The target is an HPt (histidine phosphotransfer) domain-containing protein from a Marinilabiliales bacterium. The site is a largely helical surface with a neighbouring loop, and the binder is a 71-residue miniprotein.

Target sequence: MKLINDQSFNESFSYFDKEIVVEIIDIFLNEYEERLSTIKKSIDELDFQNLKFHAHSLKGVVANFSAPKVQDIAKQLENKGTDSINENLHEDFQELDKLVRTMVDEISVLRENYV

Starting binder: SELREAVDKAEYAEDSDLTIEEAEDLLREMLDEAKEYILRGDDDDDDGSSSRLLSRLKRFMASLQQRIARQ

Predicted structure:
Amino acid sequence: MKLINDQSFNESFSYFDKEIVVEIIDIFLNEYEERLSTIKKSIDELDFQNLKFHAHSLKGVVANFSAPKVQDIAKQLENKGTDSINENLHEDFQELDKLVRTMVDEISVLRENYV
Amino acid sequence: SELREAVDKAEYAEDSDLTIEEAEDLLREMLDEAKEYILRGDDDDDDGSSSRLLSRLKRFMASLQQRIARQ
């Protein structure tokens, strides 16, 4: 499954030195598990304010990495947080987790273009 | 917003004669802002204007890097 649009990713980062792009990628690679864990905790606790906040943040980050399908599932969780909707939250999270981890694998390959 | 302020500062500096040290300092500041914005993921501006601001900042940083490399 191809989640990142490589052309869009490369165009978005074309104005940075390659070392800077690697740094941005590496920060996300070190943060994504905690971001997922925080969203899951918000769902487990039905903390809709934090669900909205953290899903919104992840939505923006994955959009900056040109991954529209991951952006869509993050937006869905953000919307449920906004509207306090307790329907299929764990199913949505399982999809988000799967897609983010797939995107992480794709970013790890793209990173090789900037080393 | 902080992104808008960074773009305004970059555009003002574009007309300035910067020393290499001044250009390096400005680049570092702008890089920190761009990294924070990218990794924060907050796009609270309307109509994609935040994405356009980030693109302007990225292009200015690339220009500044080229000026440093030429000197």

The target's helices present nonpolar Phe13, Ile20, Ile24, Ile27, Phe28 and Val61 alongside polar Glu23, Arg35, His56, Ser57 and Asn64. Its loop carries Tyr15, Phe16 and Asp17. The binder approaches with its second and third helices.

All structures and outcomes here are computed, so they are plausible predictions that no experiment has checked. Each step is compared with the working design, the best so far.

## Position 39

What happens when L39A shortens a leucine on the binder's second helix? The design ranks worse. Leu39 lies against the target's Ile24, Ile27 and Phe28, and its backbone hydrogen-bonds to Arg35. With alanine, the binder has no reliable placement, perhaps because a methyl group cannot cover that greasy patch.

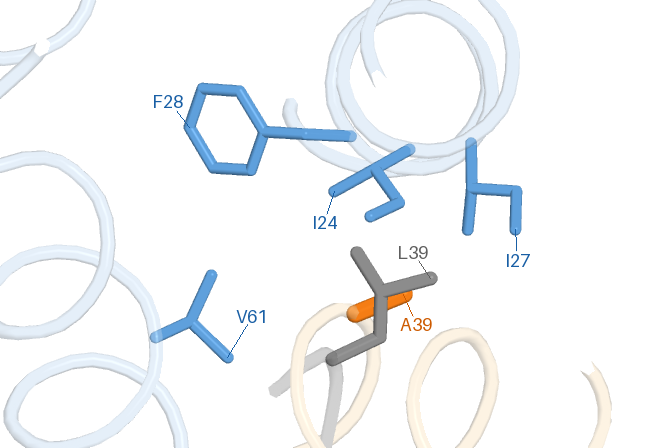
L39A beside Ile24, Ile27, Phe28 and Val61, with the old side chain gray, the new one orange and target residues blue. Each close-up shows one of several predicted models, with close polar atoms joined by dashes; a bond that most other predictions lack is treated as absent in the text.

## Positions 31 and 35

How do L31A and K35Q, on the same helix, fare? The predicted effect is neutral. Ala31 still meets the target's Ile20 but loses Phe16, while Gln35 stays against Glu23 and Ile24 without lysine's salt bridge to Glu23. The lost contacts seem dispensable here, and the starting design stays.

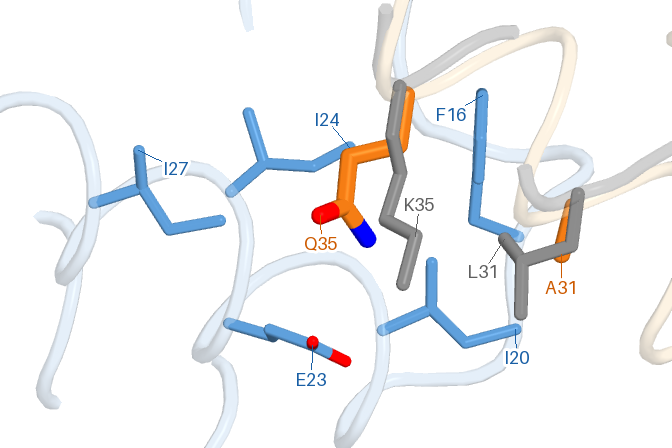
L31A and K35Q near the target's Phe16, Ile20, Glu23 and Ile24.

## Positions 31 and 65

What about L31Q, with Q65H on the third helix? The modelled interaction gets much stronger, and both swaps enter the working design.

Gln31 keeps leucine's contacts with the target's Phe16 and Ile20 and adds hydrogen bonds to the side chain and backbone of Asp17. Where Gln65 only grazed Asp17, His65 rests on Tyr15 and hydrogen-bonds to its backbone. The binder's Met61 now reaches Tyr15 too. Supplying the loop with polar partners probably helps, though neither swap can take the credit alone.

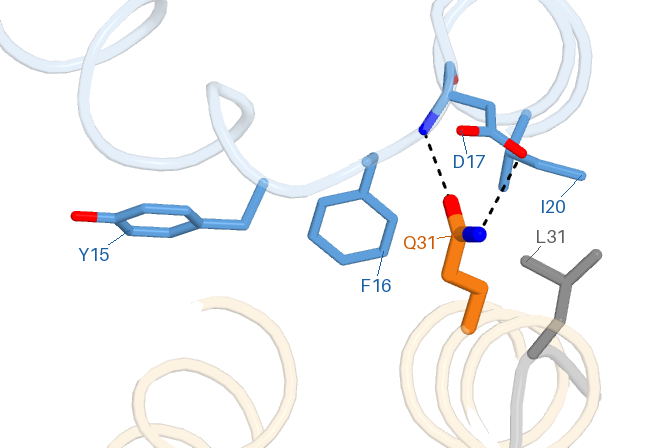
L31Q beside the target's Tyr15, Phe16, Asp17 and Ile20.

## Positions 32 and 58

Where do D32Q and K58L, on the second and third helices, take the design? It ranks better, and both are carried forward.

In the working design, Lys58 hydrogen-bonds to the target's Ser12. Leu58 instead settles against Tyr15 and Phe16, whose rings are natural partners for a nonpolar side chain. Gln32 only skims Ile20 and Glu23, but removes a negative charge near that glutamate. Either change could explain the gain, which comes even as the binder's Ile38 loses touch with Ile24.

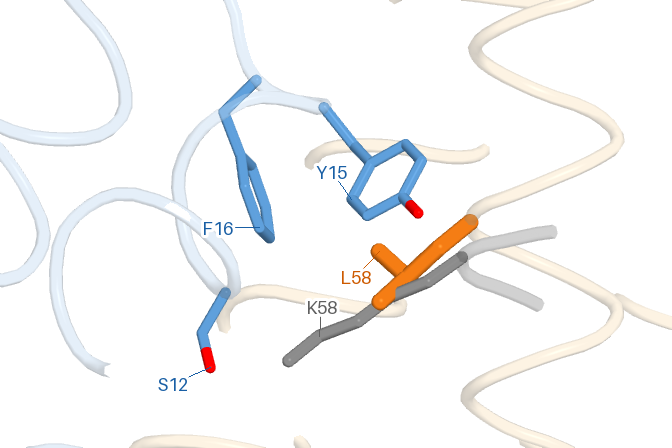
K58L beside the target's Ser12, Tyr15 and Phe16.

## Positions 31 and 43

What follows from Q31R, with D43N in the binder's loop? The predicted effect is strongly negative. Arg31 forms a salt bridge with the target's Asp17 but gives up glutamine's hydrogen bond to that residue's backbone and its contact with Phe16. Asn43 bonds to Asn64, whereas the backbone of Asp43 bonded to His56. The binder's Met61 also leaves Tyr15 and Phe16, suggesting that the pair upsets the fit around the target's loop.

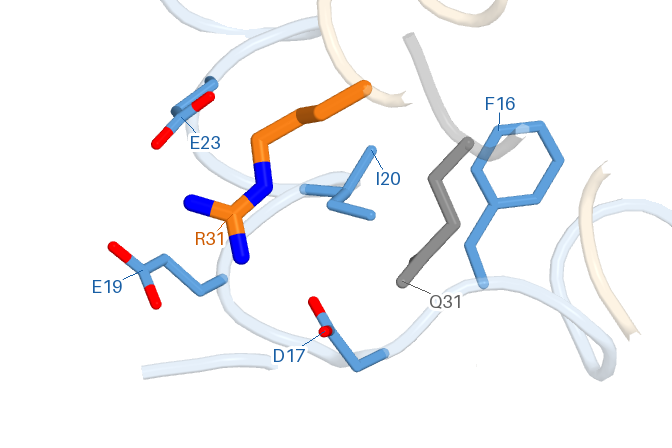
Q31R near the target's Phe16, Asp17 and Ile20.

## Positions 38 and 43

How does I38F, on the second helix, do alongside D43A? This variant ranks far worse. Phe38 reproduces isoleucine's contacts with the target's Phe13, Phe16 and Asn64, while Ala43 loses the backbone hydrogen bond to His56. The ring may fit awkwardly, but the contacts do not clearly explain so large a drop.

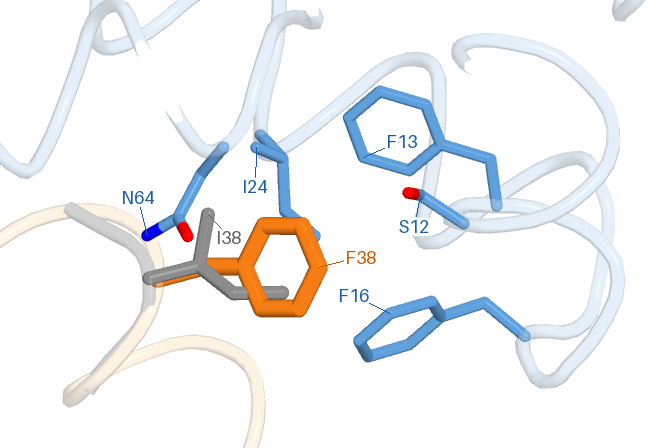
I38F among the target's Phe13, Phe16, Ile24 and Asn64.

## Position 61

What does M61Y do on the third helix? The modelled interaction gets much weaker. Met61 nestles against the target's Tyr15 and Phe16, whereas Tyr61 finds no lasting partner. The bond from the binder's Asp43 to His56 disappears too. Flexible methionine can presumably adapt to these rings in a way that a rigid tyrosine cannot.

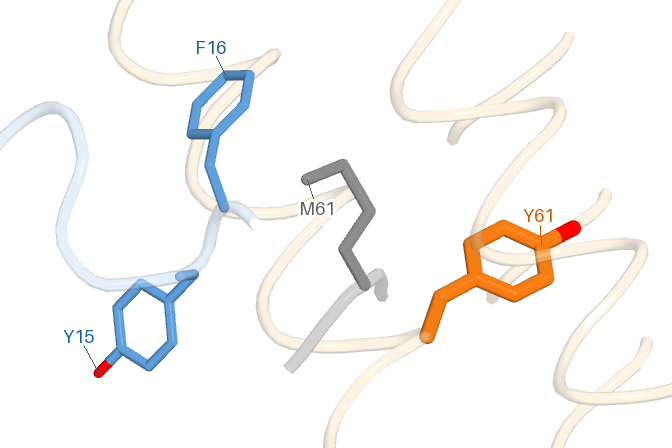
M61Y next to the target's Tyr15 and Phe16.

## Positions 39 and 61

And L39H together with M61W? The result is far inferior by the score. Leu39 touched the target's Ile24 and Ile27, and Met61 its loop aromatics, but now the binder has no dependable pose. A polar ring on a nonpolar patch and a bulky ring at position 61 are both plausible causes.

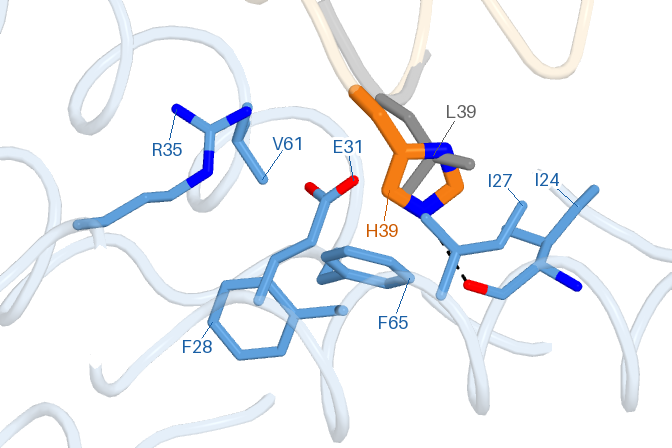
L39H near the target's Ile24, Ile27, Phe28 and Arg35.

## Position 40

Does R40K, on the second helix, make a difference? The ranking is essentially unchanged, and the swap is not kept. Both residues hydrogen-bond to the target's Ser57 through the backbone, so exchanging one long, positive side chain for another probably matters little.

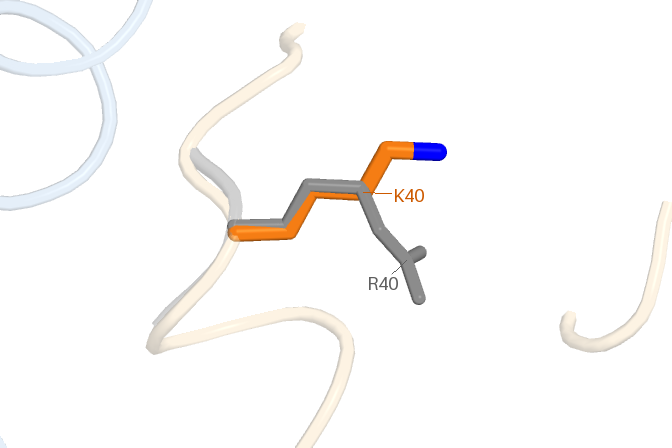
R40K, with no target residue close enough to be drawn.

## Position 43

What if D43E lengthens an acid in the binder's loop? The predicted effect is negligible, so aspartate stays. Glu43 merely brushes the target's His56, without the backbone hydrogen bond, while the binder's Leu39 regains Phe28. That bond appears not to be essential.

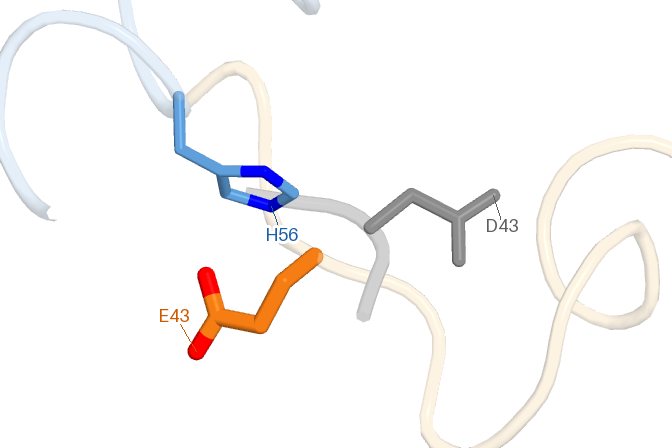
D43E beside the target's His56.

## Positions 43 and 44

How do the neighbouring swaps D43S and D44T perform? They rank level with the working design, which stands. Ser43 loses the bond to the target's His56, and Thr44, like the aspartate before it, makes only glancing contact. Neither negative charge seems necessary. With position 43 this tolerant, suspicion for the earlier drops falls more on Q31R and I38F, though neither is tested alone.

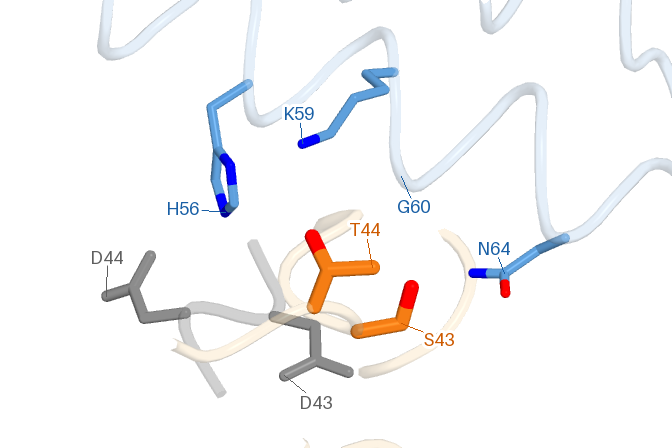
D43S and D44T near the target's His56, Lys59, Gly60 and Asn64.

## Position 46

Does D46E, farther along the binder's loop, change anything? The modelled interaction holds steady, and the swap is left behind. Neither acid has a consistent partner on the target, so an extra methylene has little to act on.

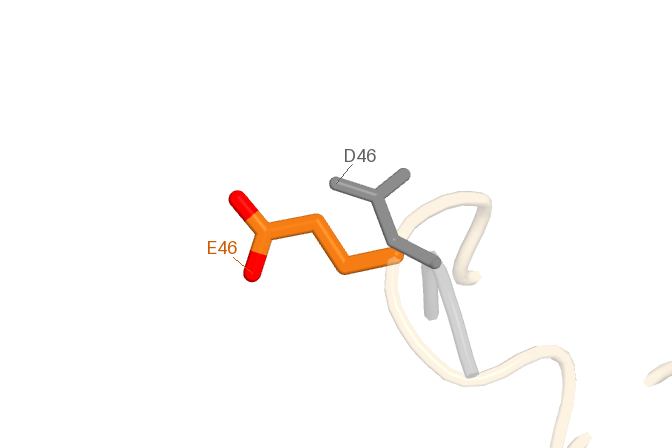
D46E, with no target residue near enough to show.

## Positions 41 and 58

What comes of G41I in the loop and L58V on the third helix? Together they rank far worse. Gly41 only skirts the target, whereas Ile41 presses on its Gly60 and Val61, and the bond from the binder's Arg40 to Ser57 vanishes. The shorter Val58 holds Tyr15 but loses Phe16. Crowding at one position, thinner coverage at the other, or both could be responsible.

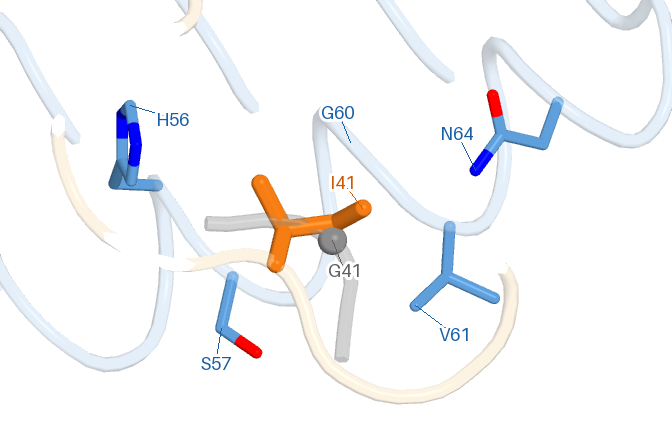
G41I facing the target's His56, Ser57, Gly60 and Val61.

## Position 39 again

How does L39F do on its own? The predicted effect is sharply negative. Phe39 touches more of the target, adding Phe28, Val61 and Phe65 to Ile24 and Ile27. However, the backbone hydrogen bonds from binder positions 39 and 40 to Arg35 and Ser57 are both lost. The larger ring may push the helix end out of place, a reminder that more contact need not mean a better fit.

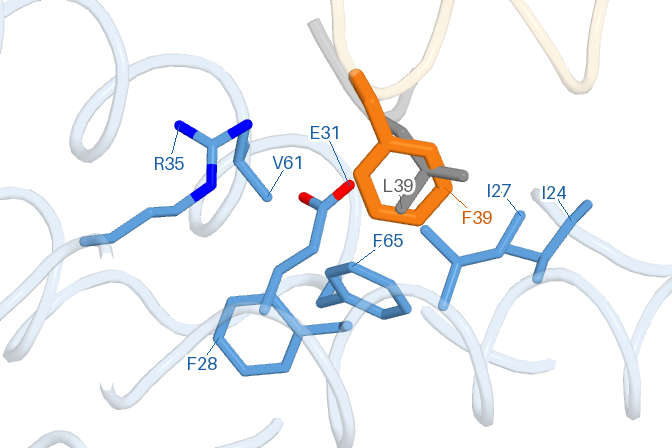
L39F among the target's Ile24, Ile27, Phe28, Val61 and Phe65.

## Positions 35 and 40

What happens when K35E and R40F remove two positive charges from the second helix? The variant is much inferior by the score. Lys35 paired with the target's Glu23 and Arg40 bonded to Ser57, but now no trustworthy pose emerges. Since neutral glutamine was tolerated at 35, repulsion from Glu23 is a likelier cause than the missing salt bridge, and Phe40 may contribute too.

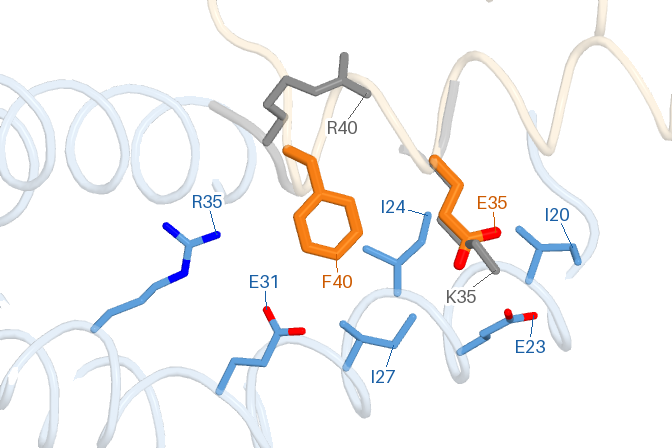
K35E and R40F with the target's Glu23, Ile24, Ile27 and Arg35.

## Positions 43 and 55

Does D43T matter when paired with S55E on the third helix? The design ranks about the same, and neither is adopted. Thr43 drops the bond to the target's His56, and position 55 has no stable target contact with either residue. Both positions seem peripheral.

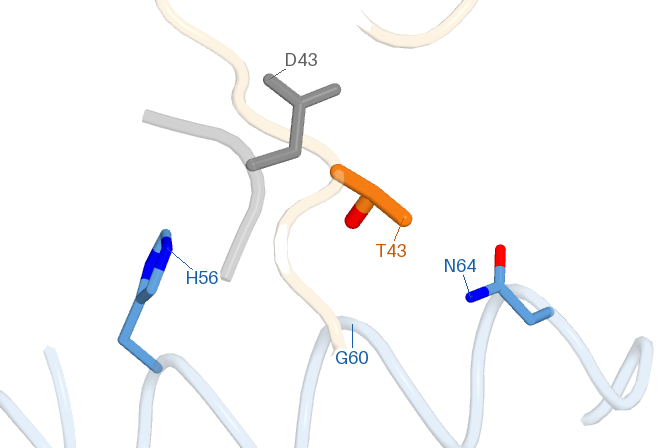
D43T near the target's His56, Gly60 and Asn64.

## Positions 39 and 42

How does L39F fare with D42G in the loop? The modelled interaction weakens greatly. Phe39 again spreads onto the target's Phe28, Val61 and Phe65, this time keeping the bond to Arg35. Gly42 gains a backbone bond to His56, but the binder's Asp43 loses its own, Arg40 leaves Ser57 and Ile38 leaves Phe16. L39F alone causes a large drop, so it is probably the culprit here too.

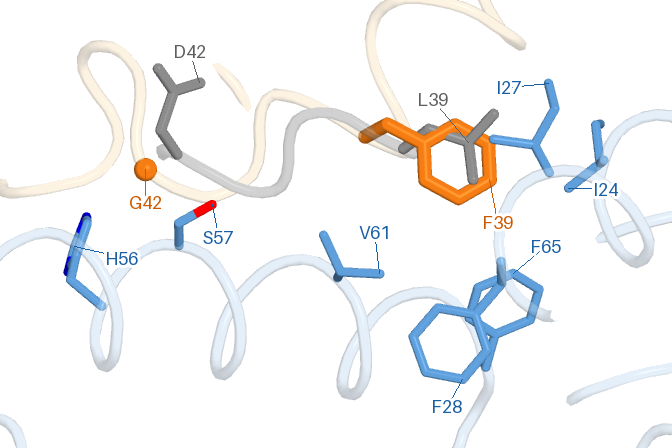
L39F and D42G with the target's Ile24, Phe28, His56, Ser57 and Val61.

## Positions 43 and 58

What do D43L and L58W bring? Their predicted effect is heavily negative. Leu43 gives up the bond to the target's His56 and barely reaches Asn64. Trp58 keeps Tyr15 and Phe16 and adds Ser12, but the binder's Gln31 loses a hydrogen bond to Asp17. Tryptophan's bulk may disturb the fit at the target's loop, although a greasy residue at 43 could also cost something.

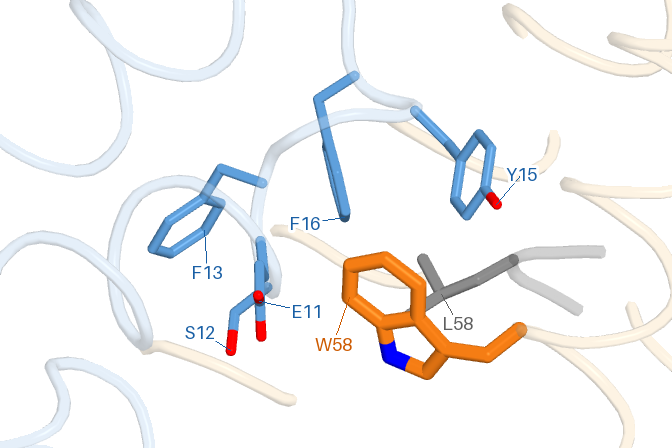
L58W beside the target's Ser12, Phe13, Tyr15 and Phe16.

## Position 54

What does L54Y do on the third helix? The design ranks better, and the swap is kept. Leu54 has no persistent target contact, while Tyr54 just reaches the target's Phe16, and the binder's Ile38 regains Ile24. The ring may help enclose Phe16, but such light contact explains the gain only in part.

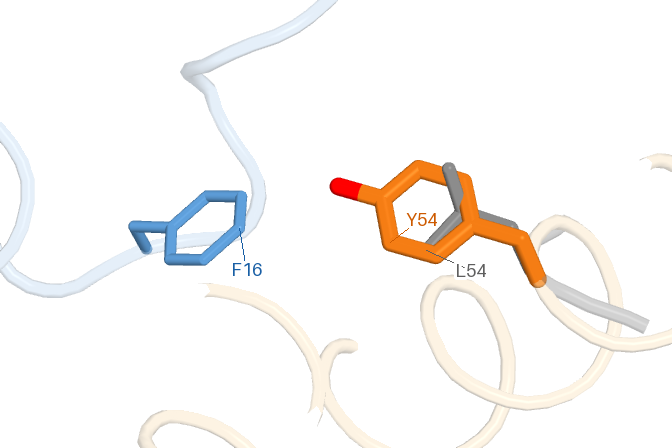
L54Y near the target's Phe16.

## The final design

The best design overall carries L31Q, D32Q, L54Y, K58L and Q65H. It ranks far better than the start, and its interface is predicted with confidence.

Final binder: SELREAVDKAEYAEDSDLTIEEAEDLLREMQQEAKEYILRGDDDDDDGSSSRLYSRLLRFMASLHQRIARQ

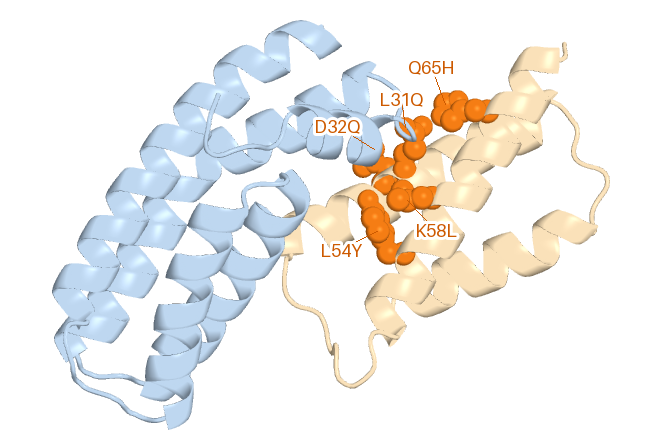
The final complex, with the target pale blue, the binder pale orange and side chains that differ from the start as orange spheres.

## What this target wants

The predictions favor moderately sized nonpolar side chains at the centre. The binder's Leu39 covers the target's Ile24, Ile27 and Phe28, and Ile38 meets Phe13, Phe16 and Ile24. Leu58 and Met61 lie against Tyr15 and Phe16, while Ala34 also contacts Phe16 and Tyr54 sits at its edge.

Around that core, they favor hydrogen-bonding partners for the target's loop: binder Gln31 and His65 both bond to Asp17 in the final design, and His65 also bonds to the backbone of Tyr15. Binder Lys35 complements the target's Glu23, and the backbone at positions 38 to 40 engages Asn64, Arg35 and Ser57. Binder positions 43, 44, 46 and 55 accept the polar replacements tried with little change, apart from Asn43, which appears only alongside Arg31.

The clearest things to avoid are shrinking or enlarging the binder's Leu39 and putting tyrosine at 61. Paired swaps also caution against arginine at 31, an acid at 35, aromatic rings at 38 or 40, bulk at 41, and side chains much larger or smaller than leucine at 58.